The target is a nuclear transport factor 2 family protein from Sphingomonas.

Target sequence: MHRIPAALLILTPLIPVAAQTPTVPDLAELRGAADAFRIAQERGDKAELERLLAPDFLFVRASGRVGDRREFIDGFTAPGIKLDPIRVSDPLLIRVSAEVAIVGGEAWLRGTQNGAALAQHYRFNDTFARRGGRWQVVYTQITPLPL

Starting nanobody, numbered sequentially along the chain: QVQLVETGGGLVQPGGSLRLSCTASGFKLSDYSTNWVRQAPGKGLEWLSGIDAFFDYPYYADSVKGRFTISRDNAKNTLYLQMNSLQPDDTAVYFCAKDKKSGGFSPGGLSYMDYWGQGTQVTVSS

The two are predicted to dock like this:
């Protein structure tokens, strides 16, 4: 007959899980990631695009065809592109839910490619996911608009 | 096998209109930048217009802007060039051409085009 020693069971009060309210992601951090993504596109900065785009990134072209991360990067890093700063609508359309965010707006892309004038106007919808402590772009859809 | 076939050329009076068609086979037009190029008698190739694969936006050379309209029907895999206000110096063989690979936001230029149609003759004469 093993008597359990009358060890004093110290009942420490359990801190309710509700007292540890989840932190909503900082909008400033999301806006910073969106700005970095726009600037990486402006500059054709391959290394920065590779940092910002999730490995599973997809995009929908103006034609409706789905492309992948490689095709998106190849589009912005193609030889002979010289872009002006991309103008975007203000305010941007932002929705955040936990670790997912949508950043939308209109963009005016101007410049030259191989000496020819380049002009694009489109509505974009960028979906970000927070992974490993940072926002990554997982999805982009482009709807063409009249110039 | 990649193929491009132009139709719709012919004789037209100054101020007239023509619509050229280019039917593609062996690839989807929507996957590539696609172009209209012309060669006037005794002259080099002149790029006129293109639609890019990334944005599906039309581009025009200054010489034809406002008179020519490019369009694409993806269901028919066909590229069009509507030519209005034609003048004698628009007389040329008109080609459609495909860029080598998808990428960028506009047609890559003449040296980027890897497949060409046979051309269709447009003659503008009174």
């Amino acid at each position: 007959m093993h008597r359990i020693p009358a060890a004093l069971l110290i009942l420490t009060p359990l801190i309710p899980v509700a007292a540890q309210t989840p932190t909503v992601p900082d909008l400033a951090e999301l806006r910073g990631a969106a700005d970095a993504f726009r600037i990486a596109q402006e500059r054709g900065d391959k290394a920065e695009l590779e940092r910002l785009l999730a490995p599973d990134f997809l995009f929908v072209r103006a034609s409706g065809r789905v492309g992948d991360r490689r095709e998106f990067i190849d589009g912005f890093t193609a030889p002979g592109i010289k872009l002006d700063p991309i103008r975007v609508s203000d305010p941007l359309l932002i929705r955040v839910s936990a670790e997912v965010a949508i950043v939308g707006g209109e963009a005016w892309l101007r410049g030259t490619q191989n000496g020819a004038a380049l002009a694009q106007h489109y509505r974009f919808n960028d979906t970000f996911a927070r992974r490993g402590g940072r926002w990554q772009v997982v999805y982009t859809q482009i709807t063409p608009l009249p110039l | 096998q990649v193929q491009l076939v132009e139709t719709g050329g012919g004789l037209v009076q100054p101020g007239g209109s023509l619509r050229l068609s280019c039917t593609a086979s062996g690839f989807k037009l929507s996957d590539y930048s696609t172009n209209w190029v012309r060669q006037a008698p005794g002259k080099g190739l002149e790029w006129l217009s293109g639609i890019d694969a990334f944005f599906d936006y039309p581009y025009y050379a200054d010489s034809v802007k406002g008179r020519f309209t490019i369009s694409r029907d993806n269901a028919k895999n066909t590229l069009y060039l509507q030519m209005n206000s034609l003048q004698p110096d628009d007389t040329a063989v008109y080609f459609c051409a495909k860029d080598k690979k998808s990428g960028g936001f506009s047609p890559g230029g003449l040296s980027y085009m890897d497949y060409w149609g046979q051309g269709t003759q447009v003659t503008v004469s009174s």

All structures and binding effects described here are predicted by computation, and none has been measured in a laboratory.

For the binder carrying D31G/D56F, predicted association with the target is strongly disfavored relative to the starting design. Binder Asp31, in CDR1, forms a salt bridge with target Arg65 that glycine cannot make. Binder Asp56, in CDR2, only grazes target Ala62 and Ser63, and phenylalanine brings a bulky ring to that loop. The mutant cannot be placed reliably on the target, and either change could be responsible. The starting design remains the current lead.

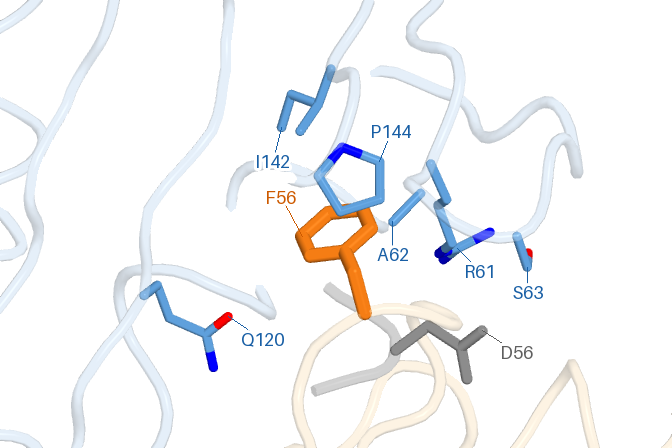
D56F laid onto the earlier pose, with the old side chain gray, the new one orange and target residues, including Arg61, Ala62 and Ser63, blue. Each close-up shows one of several predicted models, with close polar atoms joined by dashes; the text goes by what most predictions agree on, which may be fewer bonds.

With G104R/F105L introduced in CDR3, the computed affinity of the binder rises. Binder Gly104 has only glancing contacts, whereas Arg104 rests its long side chain against target Gln113. Binder Leu105 keeps the phenylalanine's contacts with target Ile81 and Leu118 and its backbone hydrogen bond to Gln113, but gives up Gly75, Phe76, Leu83, Leu109 and a backbone bond to Gln120.

Elsewhere, binder Phe55 trades target Gln120 and Tyr122 for Phe59 and Phe76. Target Arg65 loses its salt bridge to binder Asp31 and now lies near the like charge of the binder's framework Arg72. The new packing may outweigh these costs, though neither change can be credited alone. Both are carried forward in the current lead.

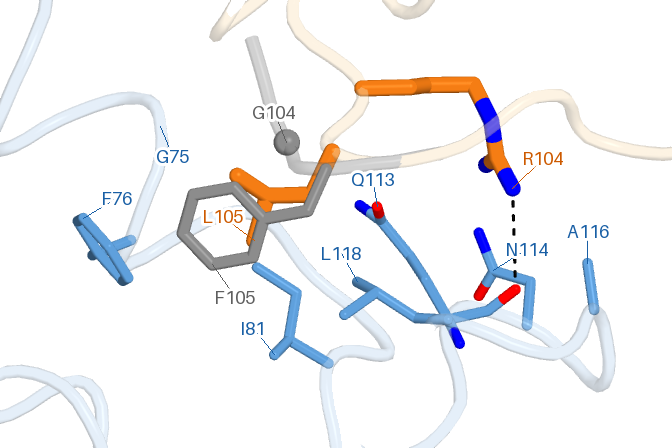
G104R/F105L with target Ile81, Gln113, Asn114 and Leu118.

The predicted effect of F55V on affinity is severely detrimental. In the current lead, Phe55 of CDR2 lies against target Phe59, Phe76 and Ile142, while its backbone hydrogen bonds to that of target Ala62. Valine is also hydrophobic, but it is short and branches next to the main chain, so it may fail to reach this surface or may disturb the backbone pairing. No dependable bound structure emerges to distinguish these possibilities.

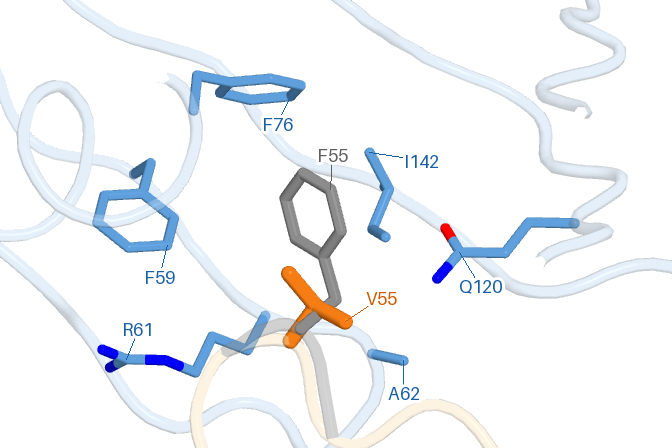
F55V laid onto the earlier pose, near target Phe59, Ala62, Phe76 and Ile142.

Modeling suggests that, upon F54A, the binder loses much of its affinity. The ring of binder Phe54 nestles among target Phe59, Phe72, Gly75 and Phe76, and its backbone hydrogen bonds to target Arg61. Alanine could still offer that backbone bond, yet the mutant finds no convincing placement. The likely loss is the burial of a large nonpolar side chain in the target's aromatic cluster.

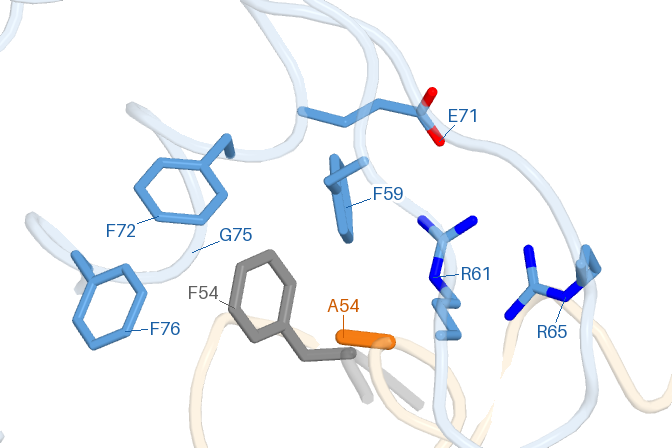
F54A overlaid on the earlier pose, beside target Phe59, Phe72, Gly75 and Phe76.

Benchmarked against the current lead, the D52I/R104T mutant ranks far lower for predicted binding. Binder Asp52, in CDR2, only brushes target Gln120, while binder Arg104 lies against Gln113. Isoleucine removes a polar group near one glutamine, and threonine shortens the reach toward the other. Either could matter, but the mutant's position is too uncertain to show new contacts.

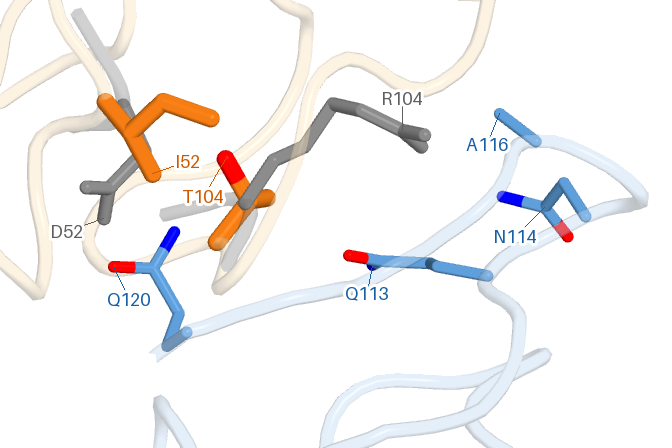
D52I/R104T with target Gln113, Asn114, Ala116 and Gln120.

Relative to the current lead, F54A/S106I is expected to bind far worse. The binder again loses the Phe54 ring from the aromatic cluster, and its Ser106, which touches target Leu118 from CDR3, becomes larger and nonpolar. No trustworthy complex results. Because F54A is already very damaging alone, this mutant says little about isoleucine at position 106.

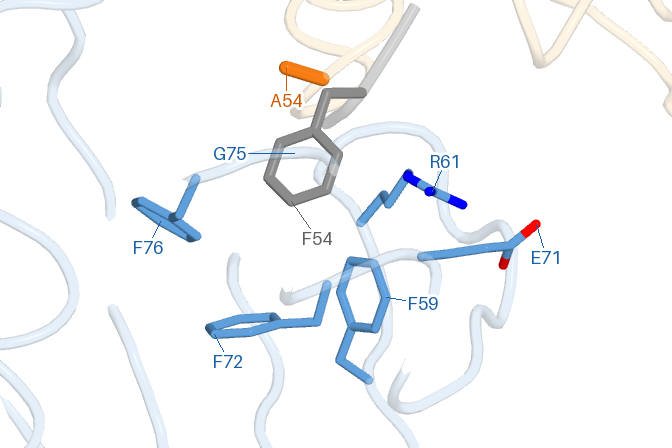
The F54A change with target Phe59, Arg61, Phe72 and Phe76.

For the binder carrying D56W, modeled association is heavily disfavored relative to the current lead. Binder Asp56, peripheral in the starting design, now sits against target Arg61 and Ser63, hydrogen bonds to Ser63 and forms a salt bridge with Arg65. A small carboxylate suits this polar, positively charged patch. Tryptophan removes the charge and adds considerable bulk, which plausibly explains why the mutant has no well-defined binding mode.

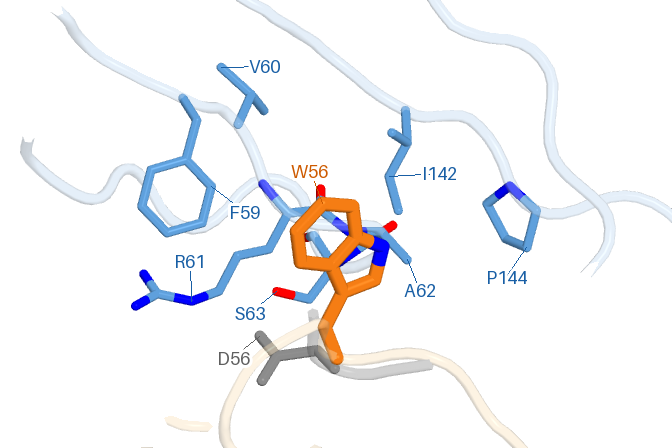
D56W superimposed on the earlier pose, near target Arg61, Ala62 and Ser63.

With S106D introduced, predicted affinity falls sharply. Binder Ser106 is small and neutral where it meets target Leu118. The aspartate's contacts cannot be assigned with confidence, but a carboxylate pressed against leucine would probably shed water without gaining a compensating charge partner.

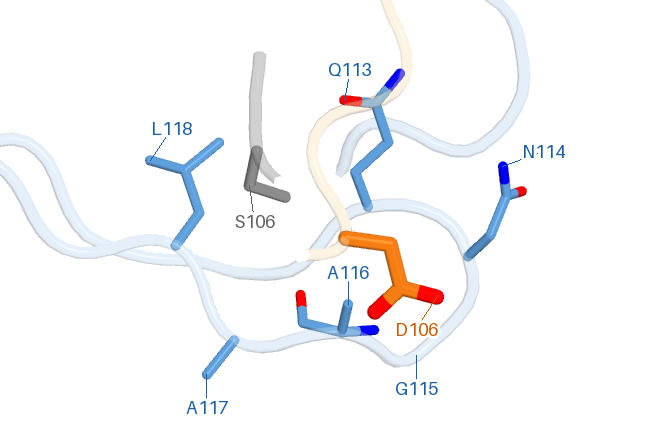
S106D laid onto the earlier pose, beside target Ala116, Ala117 and Leu118.

The expected effect of A53V/D56A on affinity is strongly detrimental. Both binder residues engage target Arg65, Ala53 through a backbone hydrogen bond and Asp56 through its salt bridge. Alanine at 56 can neither pair with that charge nor keep the side-chain bond to target Ser63, and valine at 53 may crowd the approach. The model settles on no clear arrangement, and the two effects cannot be separated.

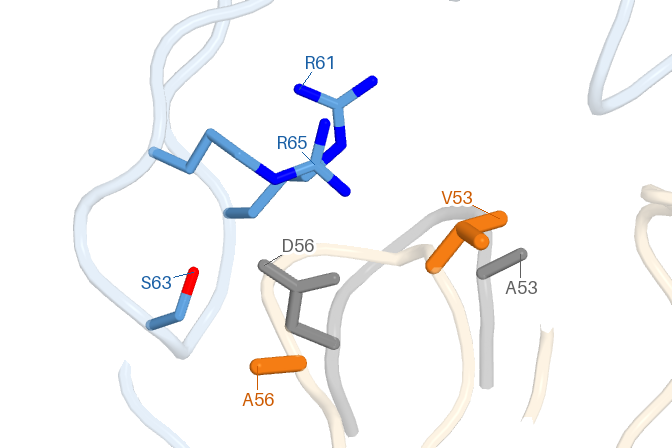
A53V/D56A overlaid on the earlier pose, with target Arg61, Ser63 and Arg65.

Modeling suggests that, upon F55E/L105N, the binder suffers a large loss of affinity. Two hydrophobic contacts are at stake: binder Phe55 with target Phe59, Phe76 and Ile142, and binder Leu105 with target Ile81 and Leu118. A charged glutamate and a polar asparagine both seem poor partners for such oily surfaces, although there is no reliable structure, and neither change is tested alone.

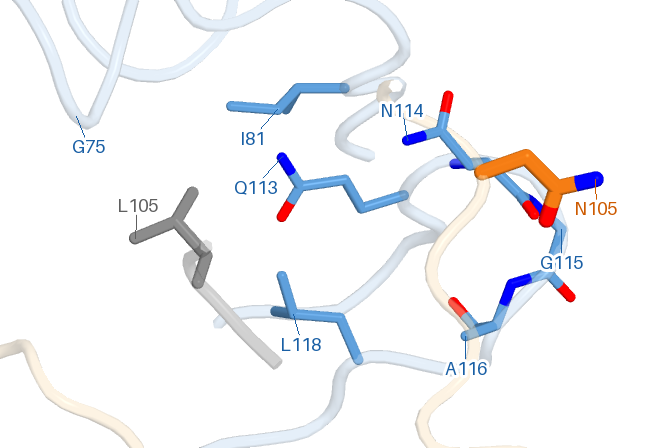
The L105N change laid onto the earlier pose, near target Ile81, Gln113 and Leu118.

Benchmarked against the current lead, D56H/S106V ranks much lower for computed binding. Histidine takes away the negative charge that binder Asp56 presents to target Arg65, while valine removes the hydroxyl of binder Ser106 beside target Leu118. The bound geometry is unresolved. The result agrees with the other replacements of Asp56, but valine may contribute too.

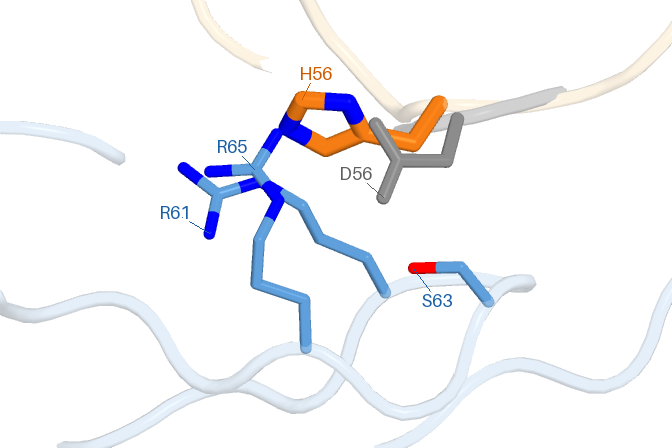
The D56H change superimposed on the earlier pose, with target Arg61, Ser63 and Arg65.

Relative to the current lead, F55L is predicted to bind better. Binder Leu55 keeps the backbone pairing with target Ala62 and the packing against Ile142, while giving up the ring's contacts with Phe59 and Phe76. In CDR3, binder Leu105 gains a backbone hydrogen bond to target Gln120. Like phenylalanine and unlike valine, leucine branches away from the main chain, so the position appears to need nonpolar reach more than aromaticity. F55L joins the current lead.

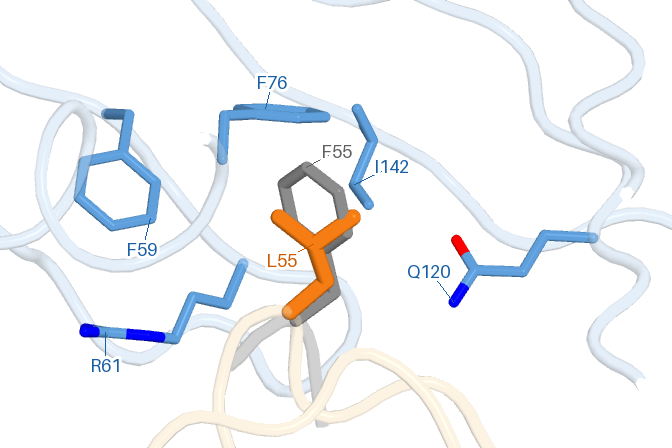
F55L with target Phe59, Phe76, Gln120 and Ile142.

For the binder carrying Y57N, predicted association is greatly disfavored relative to the current lead. Binder Tyr57, in CDR2, lies across target Gln120, His121 and Pro144 and hydrogen bonds to the backbones of His121 and Leu145. Asparagine can also form hydrogen bonds, but it probably lacks the length and flat surface needed to span these residues. The mutant yields no credible docked structure.

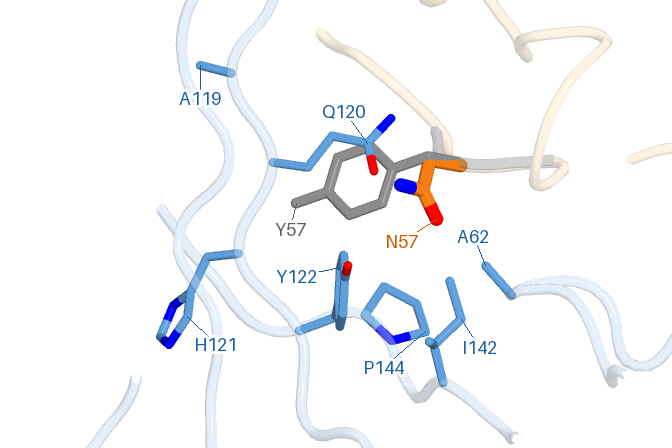
Y57N laid onto the earlier pose, beside target Gln120, His121 and Pro144.

With S106T introduced, modeled affinity rises. Whereas binder Ser106 packs only against target Leu118, Thr106 covers Ala116, Ala117 and Leu118 and hydrogen bonds to the Ala117 backbone. Binder Arg104 also gains a hydrogen bond to target Asn114, although binder Leu105 loses contact with target Ile81. Threonine seems to suit this stretch because it adds a methyl group for packing and keeps a hydroxyl, without the charge of aspartate. The change is retained in the current lead.

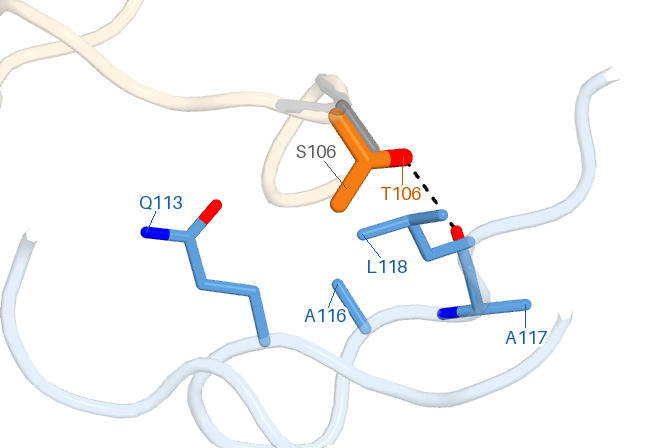
S106T with target Gln113, Ala116, Ala117 and Leu118.

The computed effect of D56I/R104W on affinity is highly detrimental. Isoleucine cannot reproduce the polar bonds of binder Asp56 to target Ser63 and Arg65. Binder Arg104 by now rests on target Gln113 and hydrogen bonds to its backbone and to Asn114, a network that a rigid indole is unlikely to match. The mutant has no secure placement, and both changes may share the blame.

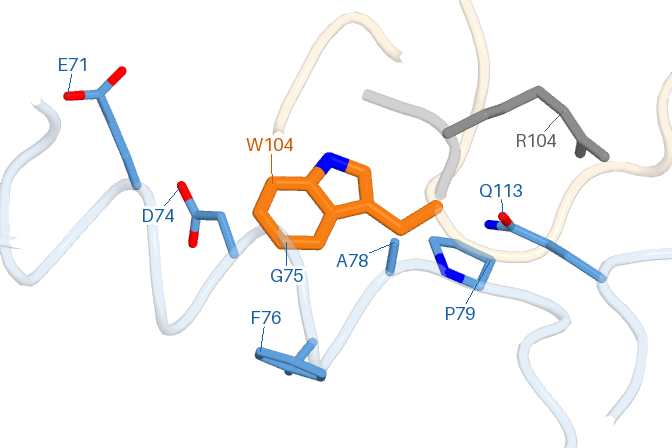
The R104W change overlaid on the earlier pose, near target Gly75, Ala78 and Gln113.

Modeling suggests that, upon P58L, the binder loses a great deal of affinity. Binder Pro58, in CDR2, sits against target Pro144. Leu58 instead touches target Leu147 and pairs its backbone with that of Ala119, and the binder shifts on the target. Binder Ser30 moves from target Arg65 to Ser63, binder Trp47 meets target Ala116, and the backbone of binder Ala53 bonds to target Arg61. Meanwhile, the hydrogen bonds from binder Asp52 to target Gln120 and from binder Leu55 to target Ala62 disappear. Proline may hold CDR2 in a shape worth more than the new contacts, and the change is not kept.

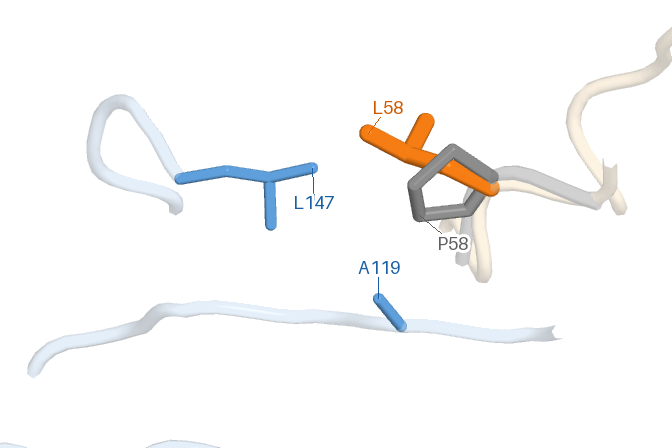
P58L, with the old binder laid onto the new pose, near target Ala119 and Leu147.

The best design overall carries F55L/G104R/F105L/S106T. It is predicted to bind far better than the starting nanobody, and its interface is modeled with confidence.

Final sequence: QVQLVETGGGLVQPGGSLRLSCTASGFKLSDYSTNWVRQAPGKGLEWLSGIDAFLDYPYYADSVKGRFTISRDNAKNTLYLQMNSLQPDDTAVYFCAKDKKSGRLTPGGLSYMDYWGQGTQVTVSS

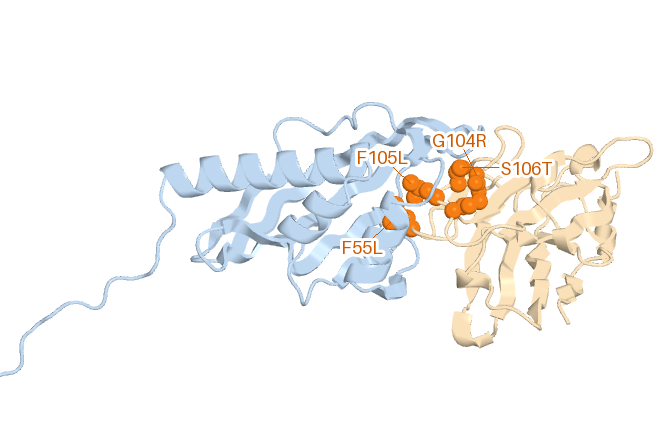
The whole final complex, with the target pale blue, the binder pale orange and the side chains that differ from the start as orange spheres.

Against this target, the predictions favor a binder anchored by CDR2. They call for a large hydrophobic ring at binder position 54 to meet target Phe59, Phe72 and Phe76, and a nonpolar side chain at 55 long enough to reach target Ile142, with leucine the best of those tried. Binder Asp56 complements target Ser63 and Arg65, binder Tyr57 combines packing with hydrogen bonds to the target backbone, and binder Pro58 appears to keep the loop in register. In CDR3, the favored arrangement is Arg104 with Leu105, supported as a pair, against target Gln113, Asn114 and Leu118, followed by a small, neutral Thr106 along target Ala116 to Leu118.

The predictions disfavor cutting binder positions 54, 55 or 57 down to short side chains, replacing Asp56 with a bulky neutral residue, putting a negative charge at 106, or exchanging Pro58 for leucine. They favor modest adjustments of shape that keep hydrophobic groups on the target's nonpolar surfaces and preserve the hydrogen bonds around them.